The target was an Immunity protein 35 domain-containing protein from Pseudonocardiaceae.

Target sequence: MTDDTSNDTSNDISDLKAAEFVKAQAPRLFAAIVTKLGEDASTIIGWGMEFKDSTAYMVSADGRNQYFLAEAENALMYIRSGPDVVPDIVWVSPVSGEAEVDA

Starting nanobody, numbered sequentially along the chain: QVQLVETGGGLVQPGGSLRLSCTASGFTRKIRLATWYRQAPGKQRELVAVINEYIGSINYTDSVRGRFTISRDNTKNMVYLQMNSLKPEDTAVYYCNVVSVNSWGQGTQVTVSS

Structure prediction before any mutation:
């Protein structure tokens, strides 16, 4: 019982480090939405992700169109915004542990 | 973490004016799309003004058009709402929002009464 190596522990640390590395590199998921003036109901018109260099990729909600964007907010140029419609970008966040939690 | 802070509300007589300000603390990008909402007692929050620089558009609901002016200061990342010719129907808590900020400030109370 003297050869108690840490190989399994090493592998566990390596798995945790890889998961943390991926998590730190993950793009930010967002939805592009529209809301009509005078209302509080929104419609999702696209889903996207923003990369660390601020560039983004978005797919329309029906899956038919793709957009390569210099930044996530440029999605708003592809949203039909008449006088009565206001576009926005909504970031998807974890339910708990989010620094932006209202309290 | 972005925090929105609205100021400039108060009590004013009908026909008076107020200027609301909105500071987006922690917002590191330029503000290109911003809105003002209001919520009167017992009513749902409604969008009343929008400035959208992506399409070069400024718009208002019909009830405030010609009386309210939304603007922003590029150098300070601040948003404003100039409110003129105020009516009792404008009494509400006013909230700003900035595109991609998914939270609300405390708002600022505007009360218009004789």
């Amino acid at each position: 019982m003297t050869d108690d190596t840490s190989n399994d522990t090493s592998n566990d640390i390596s798995d945790l480090k890889a998961a943390e590395f991926v998590k730190a590199q993950a793009p930010r998921l967002f939805a592009a939405i529209v809301t009509k003036l005078g209302e509080d109901a929104s419609t999702i018109i696209g889903w996207g992700m923003e990369f660390k260099d601020s560039t983004a990729y978005m797919v329309s909600a029906d899956g038919r169109n793709q957009y390569f964007l210099a930044e996530a907010e440029n999605a708003l140029m592809y949203i039909r915004s008449g006088p009565d419609v206001v576009p926005d970008i909504v970031w998807v966040s974890p339910v708990s542990g989010e620094a932006e939690v209202d309290a | 973490q972005v925090q929105l802070v609205e100021t400039g509300g108060g009590l004013v007589q009908p026909g008076g004016s107020l200027r609301l300000s909105c500071t987006a603390s922690g917002f590191t990008r330029k503000i290109r799309l911003a809105t003002w909402y209001r919520q009167a007692p017992g009513k749902q929050r409604e969008l009343v003004a929008v400035i959208n620089e992506y399409i070069g558009s400024i718009n208002y609901t019909d009830s405030v058009r010609g009386r309210f002016t939304i603007s922003r200061d590029n150098t300070k990342n601040m948003v404003y709402l100039q409110m003129n010719s105020l009516k009792p129907e404008d009494t509400a808590v006013y909230y700003c929002n900035v595109v991609s900020v998914n939270s609300w400030g405390q708002g600022t109370q505007v009360t218009v009464s004789s």

All structures here were modeled, and every binding outcome is a prediction rather than a measurement.

The first mutant changed the binder's Tyr54 to Leu and Ile55 to Phe, both in CDR2. Against its parent, the starting nanobody, it was predicted to bind far more weakly. Tyr54 had hydrogen-bonded to target Glu73 and lain against Leu76 and Met77, while Ile55 only grazed target Ser81. The mutant had no reliable placement on the target. Leucine cannot make that hydrogen bond, but either edit could have been responsible.

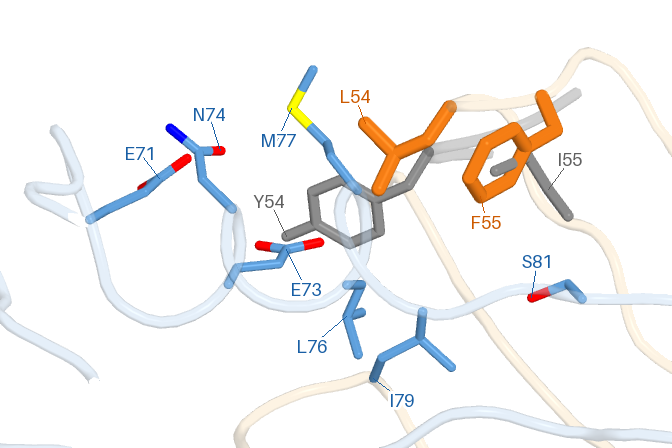
Tyr54 to Leu and Ile55 to Phe, with old side chains gray, new ones orange, and target residues including Glu73, Leu76, Met77 and Ser81 blue. Here and below, any dashes link polar atoms that lie close in one sampled model; the text counts only contacts that most of the models share.

With Leu33 to Trp in CDR1 and Asn102 to Val in CDR3, predicted binding was much worse. Leu33 had rested on target Pro87, and Asn102 had hydrogen-bonded to the backbone of target Ile89 and Trp91. No convincing complex emerged. Tryptophan may have been too bulky, and valine has no polar side chain to offer a backbone.

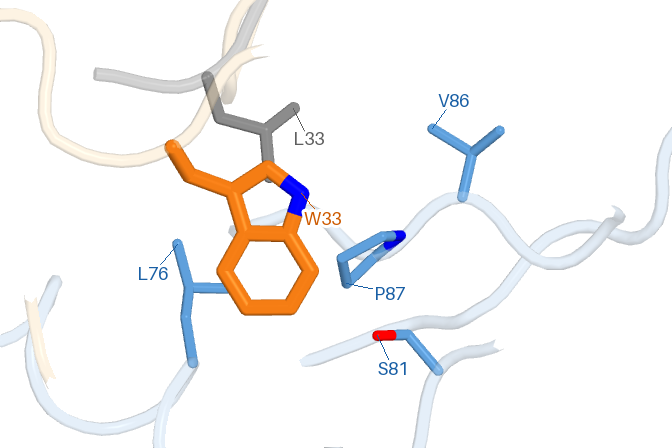
Leu33 to Trp beside target Leu76, Val86 and Pro87.

The model estimated that Ile55 to Val left binding about the same, so the parent stayed. The faint contact with target Ser81 disappeared, suggesting that it had mattered little. Elsewhere, target Glu73 gained a hydrogen bond from binder Ser100 and lost its contact with binder Val99.

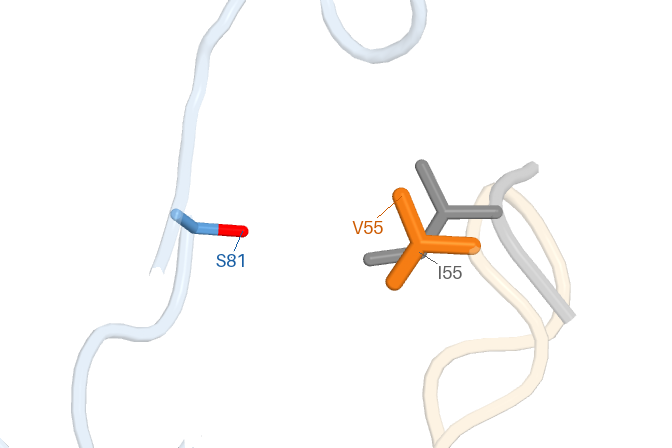
Ile55 to Val beside target Ser81.

Putting Arg29 to Tyr in CDR1 together with Tyr54 to Thr made the nanobody a far looser partner in the prediction. Arg29 had formed a salt bridge with target Glu50, which neutral tyrosine cannot do, and threonine probably lacked the reach to cover target Leu76 and Met77. The binding mode was uncertain, and the two effects could not be separated.

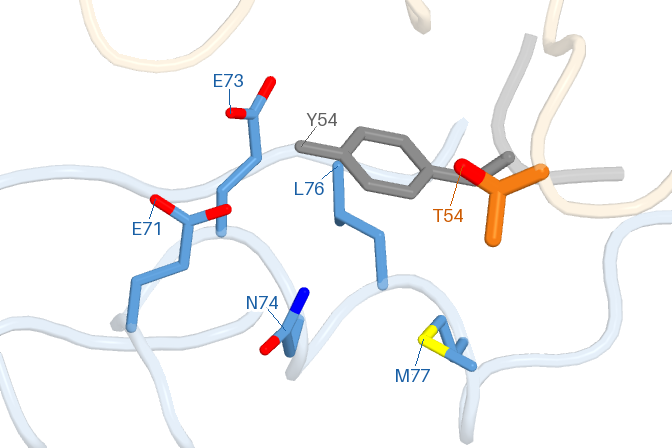
Tyr54 to Thr near target Glu73, Leu76 and Met77.

For Arg32 to Lys in CDR1 with Val99 to Trp in CDR3, computed affinity fell steeply from the parent's. Arg32 had paired with target Glu71, and Val99 had nestled among target Glu73, Leu76 and Asp88. Since lysine keeps the charge, crowding by tryptophan seems the likelier cause, though there was no dependable structure to check this against.

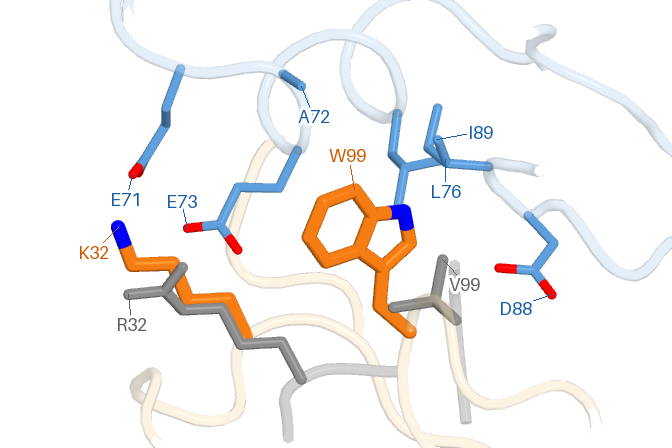
Val99 to Trp and Arg32 to Lys near target Glu71, Glu73, Leu76 and Asp88.

Set against the parent, the CDR3 mutant with Val99 to Leu and Ser103 to Thr was predicted to bind about equally, and it was not kept. Leucine met the same target residues as valine, and position 103 made no lasting contact either way. Binder Arg29 gained a salt bridge to target Glu73, while binder Tyr54 lost touch with target Met77.

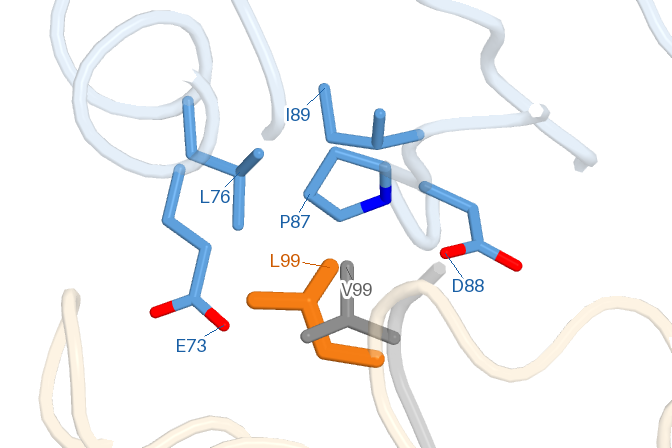
Val99 to Leu among target Glu73, Leu76 and Asp88.

The mutant carrying Leu33 to Arg and Ser103 to His was expected to bind much worse, and it could not be placed with confidence. Ser103 had held no steady contact, so suspicion falls on putting a long, charged arginine against the nonpolar ring of target Pro87, although the histidine cannot be cleared.

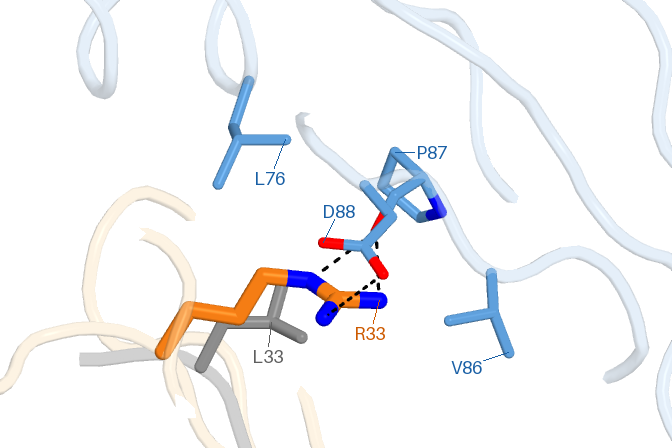
Leu33 to Arg near target Val86, Pro87 and Asp88.

By the model's estimate, Lys30 to Leu with Leu33 to Tyr, both in CDR1, diminished binding. Lys30 had only brushed target Glu73, and the new contacts could not be resolved. This was another loss involving a larger residue facing target Pro87, which hinted at limited room there.

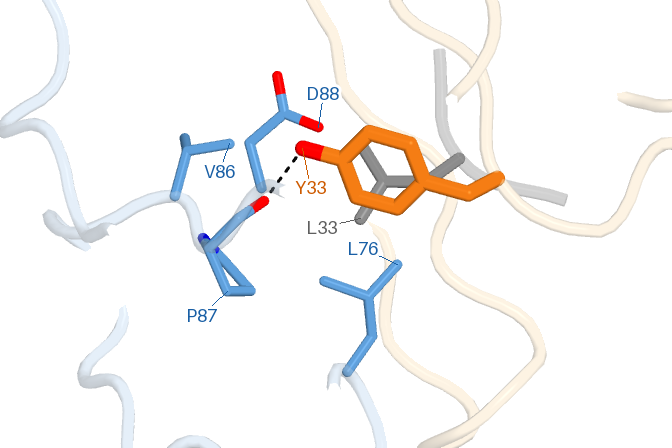
Leu33 to Tyr near target Leu76, Val86 and Pro87.

With Tyr54 to Thr and Asn102 to Ser built in, the target was predicted to find the binder a much looser partner. No clear binding mode remained. Both replacements can form hydrogen bonds, but they may have been too short to reach target Glu73 and the backbone of target Ile89 and Trp91, respectively.

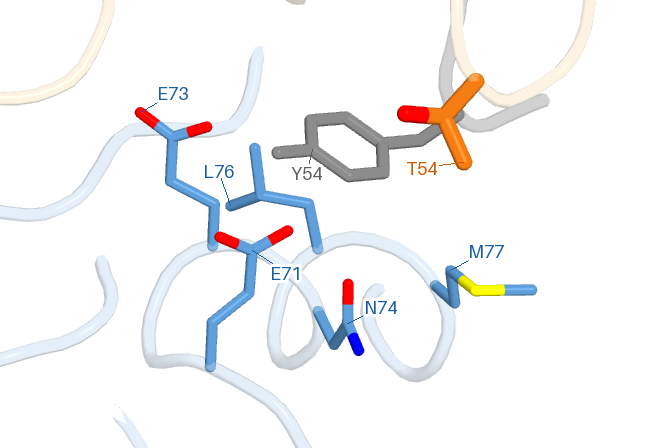
Tyr54 to Thr, laid onto the parent's pose, near target Glu73, Leu76 and Met77.

For Leu33 to Val alone, computed affinity improved, and this mutant became the parent. Valine kept the contact with target Pro87. Around it, binder Arg29 gained a salt bridge to target Glu73, binder Thr35 met target Val86, and binder Ile55 met target Gly82. A smaller hydrophobic side chain plausibly let the neighboring surfaces settle closer together.

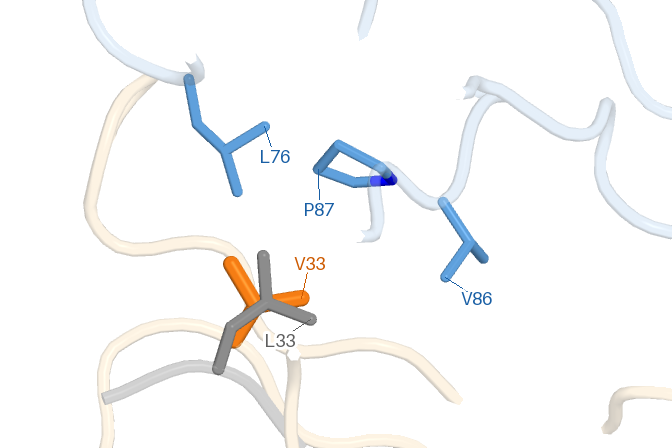
Leu33 to Val beside target Leu76, Val86 and Pro87.

Compared with this new parent, Arg29 to Lys was predicted to bind about the same, and arginine stayed. Arginine had bridged target Glu71 and Glu73, whereas lysine reached only Glu71. Binder Ser57 also came away from target Pro83. A positive charge near this acidic patch may have been enough, whichever residue supplied it.

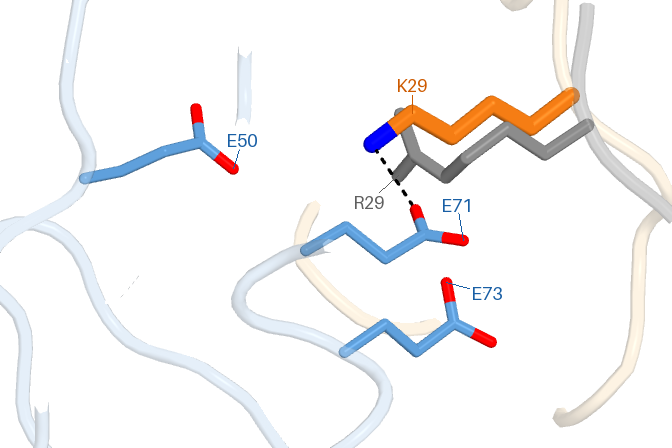
Arg29 to Lys near target Glu50, Glu71 and Glu73.

As for Ser100 to Asn in CDR3, it bound worse in the model. Serine had made backbone hydrogen bonds to target Asp88 and Trp91 and leaned on Ile89. Asparagine still bonded to Asp88 and Trp91 but gave up Ile89, and binder Ser57 and Val99 lost contacts too. New backbone bonds from the binder's framework Leu47 to target Gly38 and Glu39 apparently did not compensate.

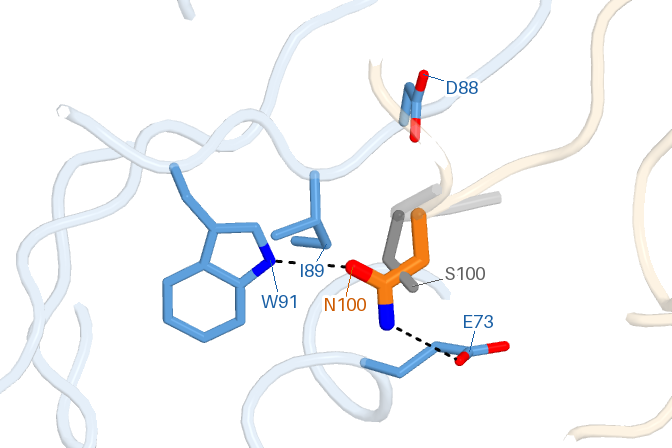
Ser100 to Asn beside target Asp88, Ile89 and Trp91.

The model estimated that Val50 to Ile in CDR2 with Val99 to Ala boosted binding, and both edits were carried forward. Isoleucine stayed against target Val86, offering that hydrophobic surface an extra carbon. Alanine only skimmed target Glu73 and Asp88, where valine had made firmer contact, and binder Asn59 eased off target Pro83. This mutant alone could not show which edit helped.

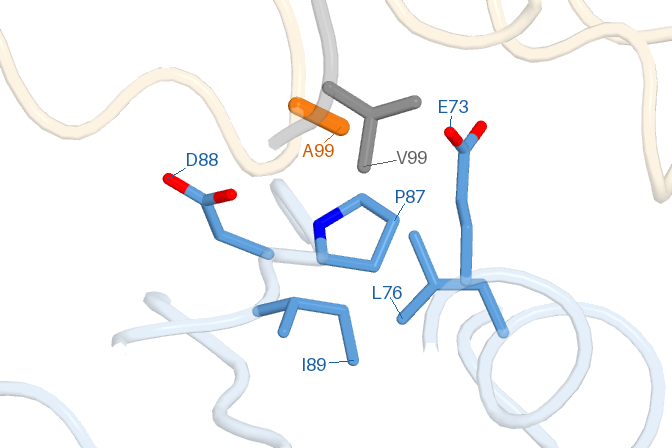
Val99 to Ala among target Glu73, Leu76, Pro87 and Asp88.

Introduced into that parent, Ser100 to Asn gave a predicted looser partner and was dropped. Here asparagine preserved serine's contacts with target Asp88, Ile89 and Trp91 and added a hydrogen bond to Glu73, while binder Gln44 gained one to target Asp40. The contacts do not explain the loss.

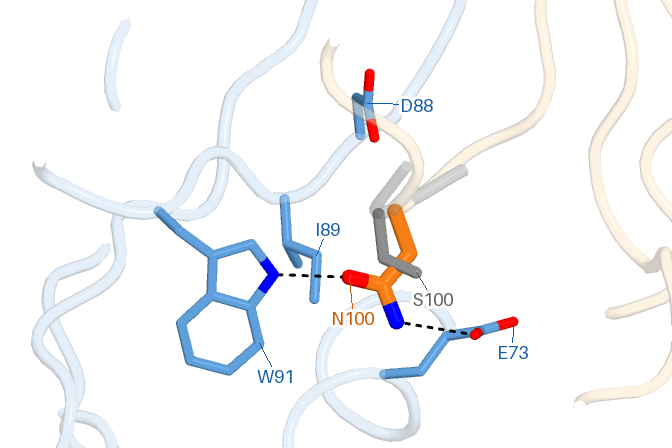
Ser100 to Asn near target Glu73, Asp88, Ile89 and Trp91.

For Ile50 to Ser, computed affinity declined. Serine still touched target Val86, but the binder shifted. Its Leu47 and Asn59 gained contacts around target Leu37, while its Tyr54 let go of target Glu73 and its Ile55 left target Gly82. A small polar residue was probably a poorer anchor on this greasy surface.

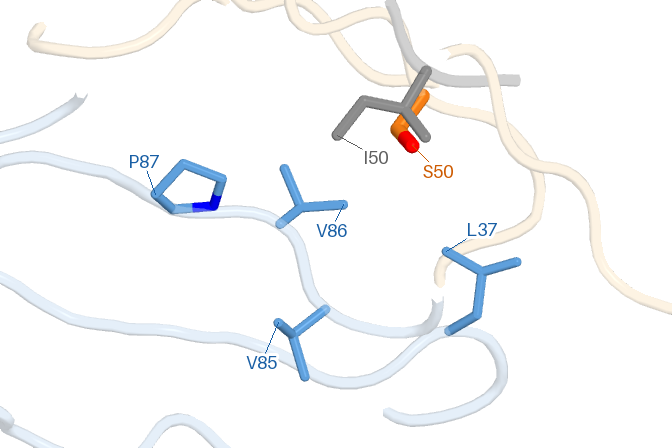
Ile50 to Ser beside target Leu37, Val85 and Val86.

Versus the same parent, the reversion Ile50 to Val was predicted to bind more weakly. Valine touched target Leu37 as well as Val86, and binder Asn59 gained contacts with target Leu37 and Pro83, so the contacts alone give no reason for the decline. The comparison did isolate isoleucine as the favored residue with Ala99 present, perhaps because it filled the space more fully.

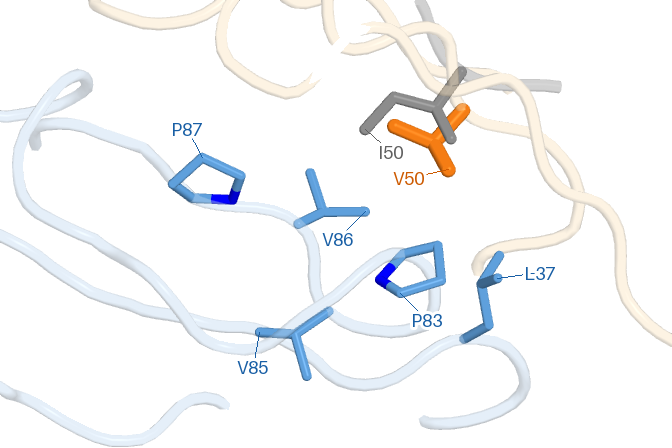
Ile50 to Val near target Leu37, Pro83, Val85 and Val86.

With the binder's Thr35 to Ser in CDR1 and Ser100 to Asn, predicted binding was better, and this mutant became the parent. Position 35 only grazed target Val86 before and after. Asn100 retained serine's partners and added a hydrogen bond to target Glu73. The binder also moved: its framework Arg45 formed a salt bridge with target Asp40, and its Arg29 settled against Glu73 as Tyr54 withdrew. Since Asn100 alone had lost on the same parent, Ser35 made the difference in this pairing, possibly by allowing the shift. Ser35 was not tested by itself.

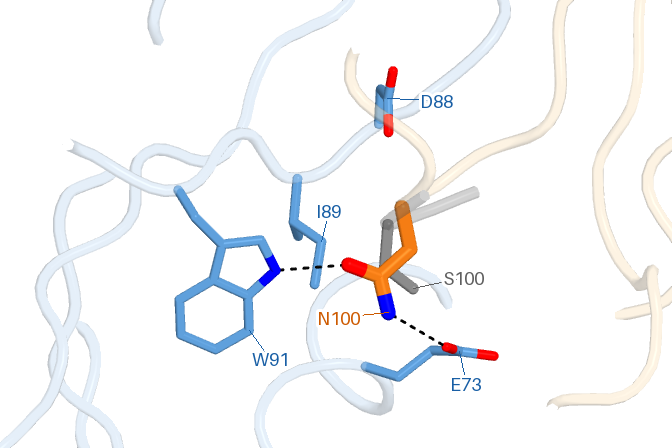
Ser100 to Asn among target Glu73, Asp88, Ile89 and Trp91.

The model estimated that Ile50 to Asn sharply diminished binding. Isoleucine had by then been tucked against target Leu37, Val85 and Val86, and the mutant found no reliable fit. Burying an amide among hydrocarbon side chains is costly, an explanation that also agrees with the loss for polar serine.

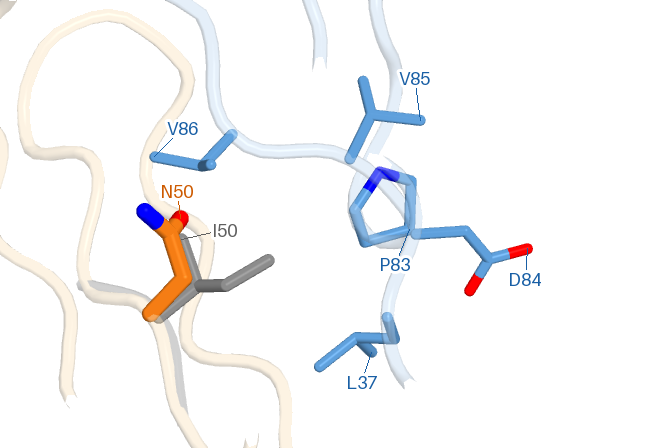
Ile50 to Asn, laid onto the parent's pose, near target Leu37, Val85 and Val86.

Engineering Ile55 to Phe and Ser57 to Lys into CDR2 was expected to make a far looser partner. Ile55 had lightly touched target Gly82 and Pro83, and Ser57 had just reached Pro83. The mutant's placement was uncertain. One or both larger side chains may have crowded this target loop, which would fit the earlier tolerance of the smaller Val55.

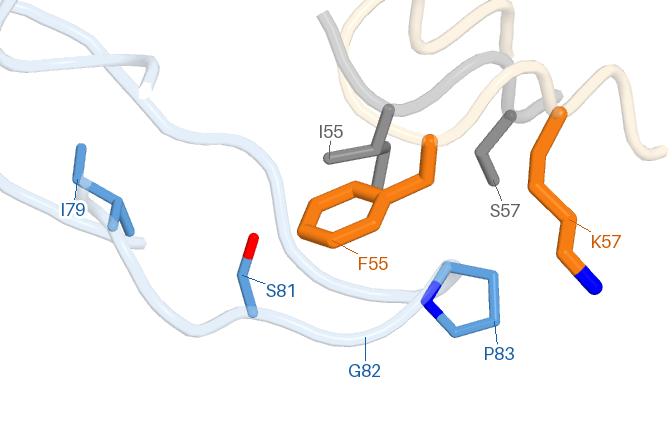
Ile55 to Phe and Ser57 to Lys near target Ser81, Gly82 and Pro83.

The best design overall carried Leu33 to Val, Thr35 to Ser, Val50 to Ile, Val99 to Ala and Ser100 to Asn. It was predicted to bind far better than the starting nanobody, with a confidently modeled interface.

Final sequence: QVQLVETGGGLVQPGGSLRLSCTASGFTRKIRVASWYRQAPGKQRELVAIINEYIGSINYTDSVRGRFTISRDNTKNMVYLQMNSLKPEDTAVYYCNVANVNSWGQGTQVTVSS

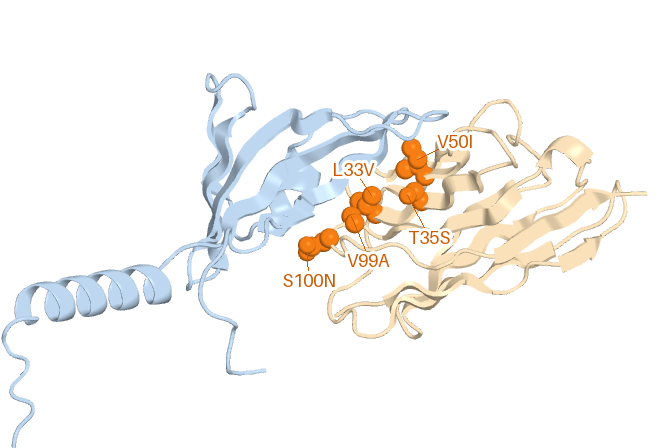
The whole final complex, with the target pale blue, the binder pale orange, and side chains that differ from the start as orange spheres.

For this target, the predictions favor a closely fitted hydrophobic center. Binder Ile50 covered target Leu37, Val85 and Val86, supported by framework Leu47, and it outperformed valine, serine and asparagine. A compact valine at binder position 33 suited target Pro87. Position 99 accepted alanine, valine or leucine, though alanine's own benefit was not established.

Around that center, they favor polar partners: a positive residue at binder position 29 for target Glu71 and Glu73, Arg45 for target Asp40, Asn59 for target Pro83 and Asp84, and Asn100 and Asn102 hydrogen-bonding along the target strand from Asp88 to Trp91. Asn100 helped only alongside Ser35. Binder Tyr54, lying over target Leu76 and Met77, looks worth keeping, as does Asn102, although both were only ever replaced along with another edit.

The predictions argue against polar residues at binder position 50 and, on the weaker evidence of paired edits, against large side chains at 33, phenylalanine at 55 and tryptophan at 99.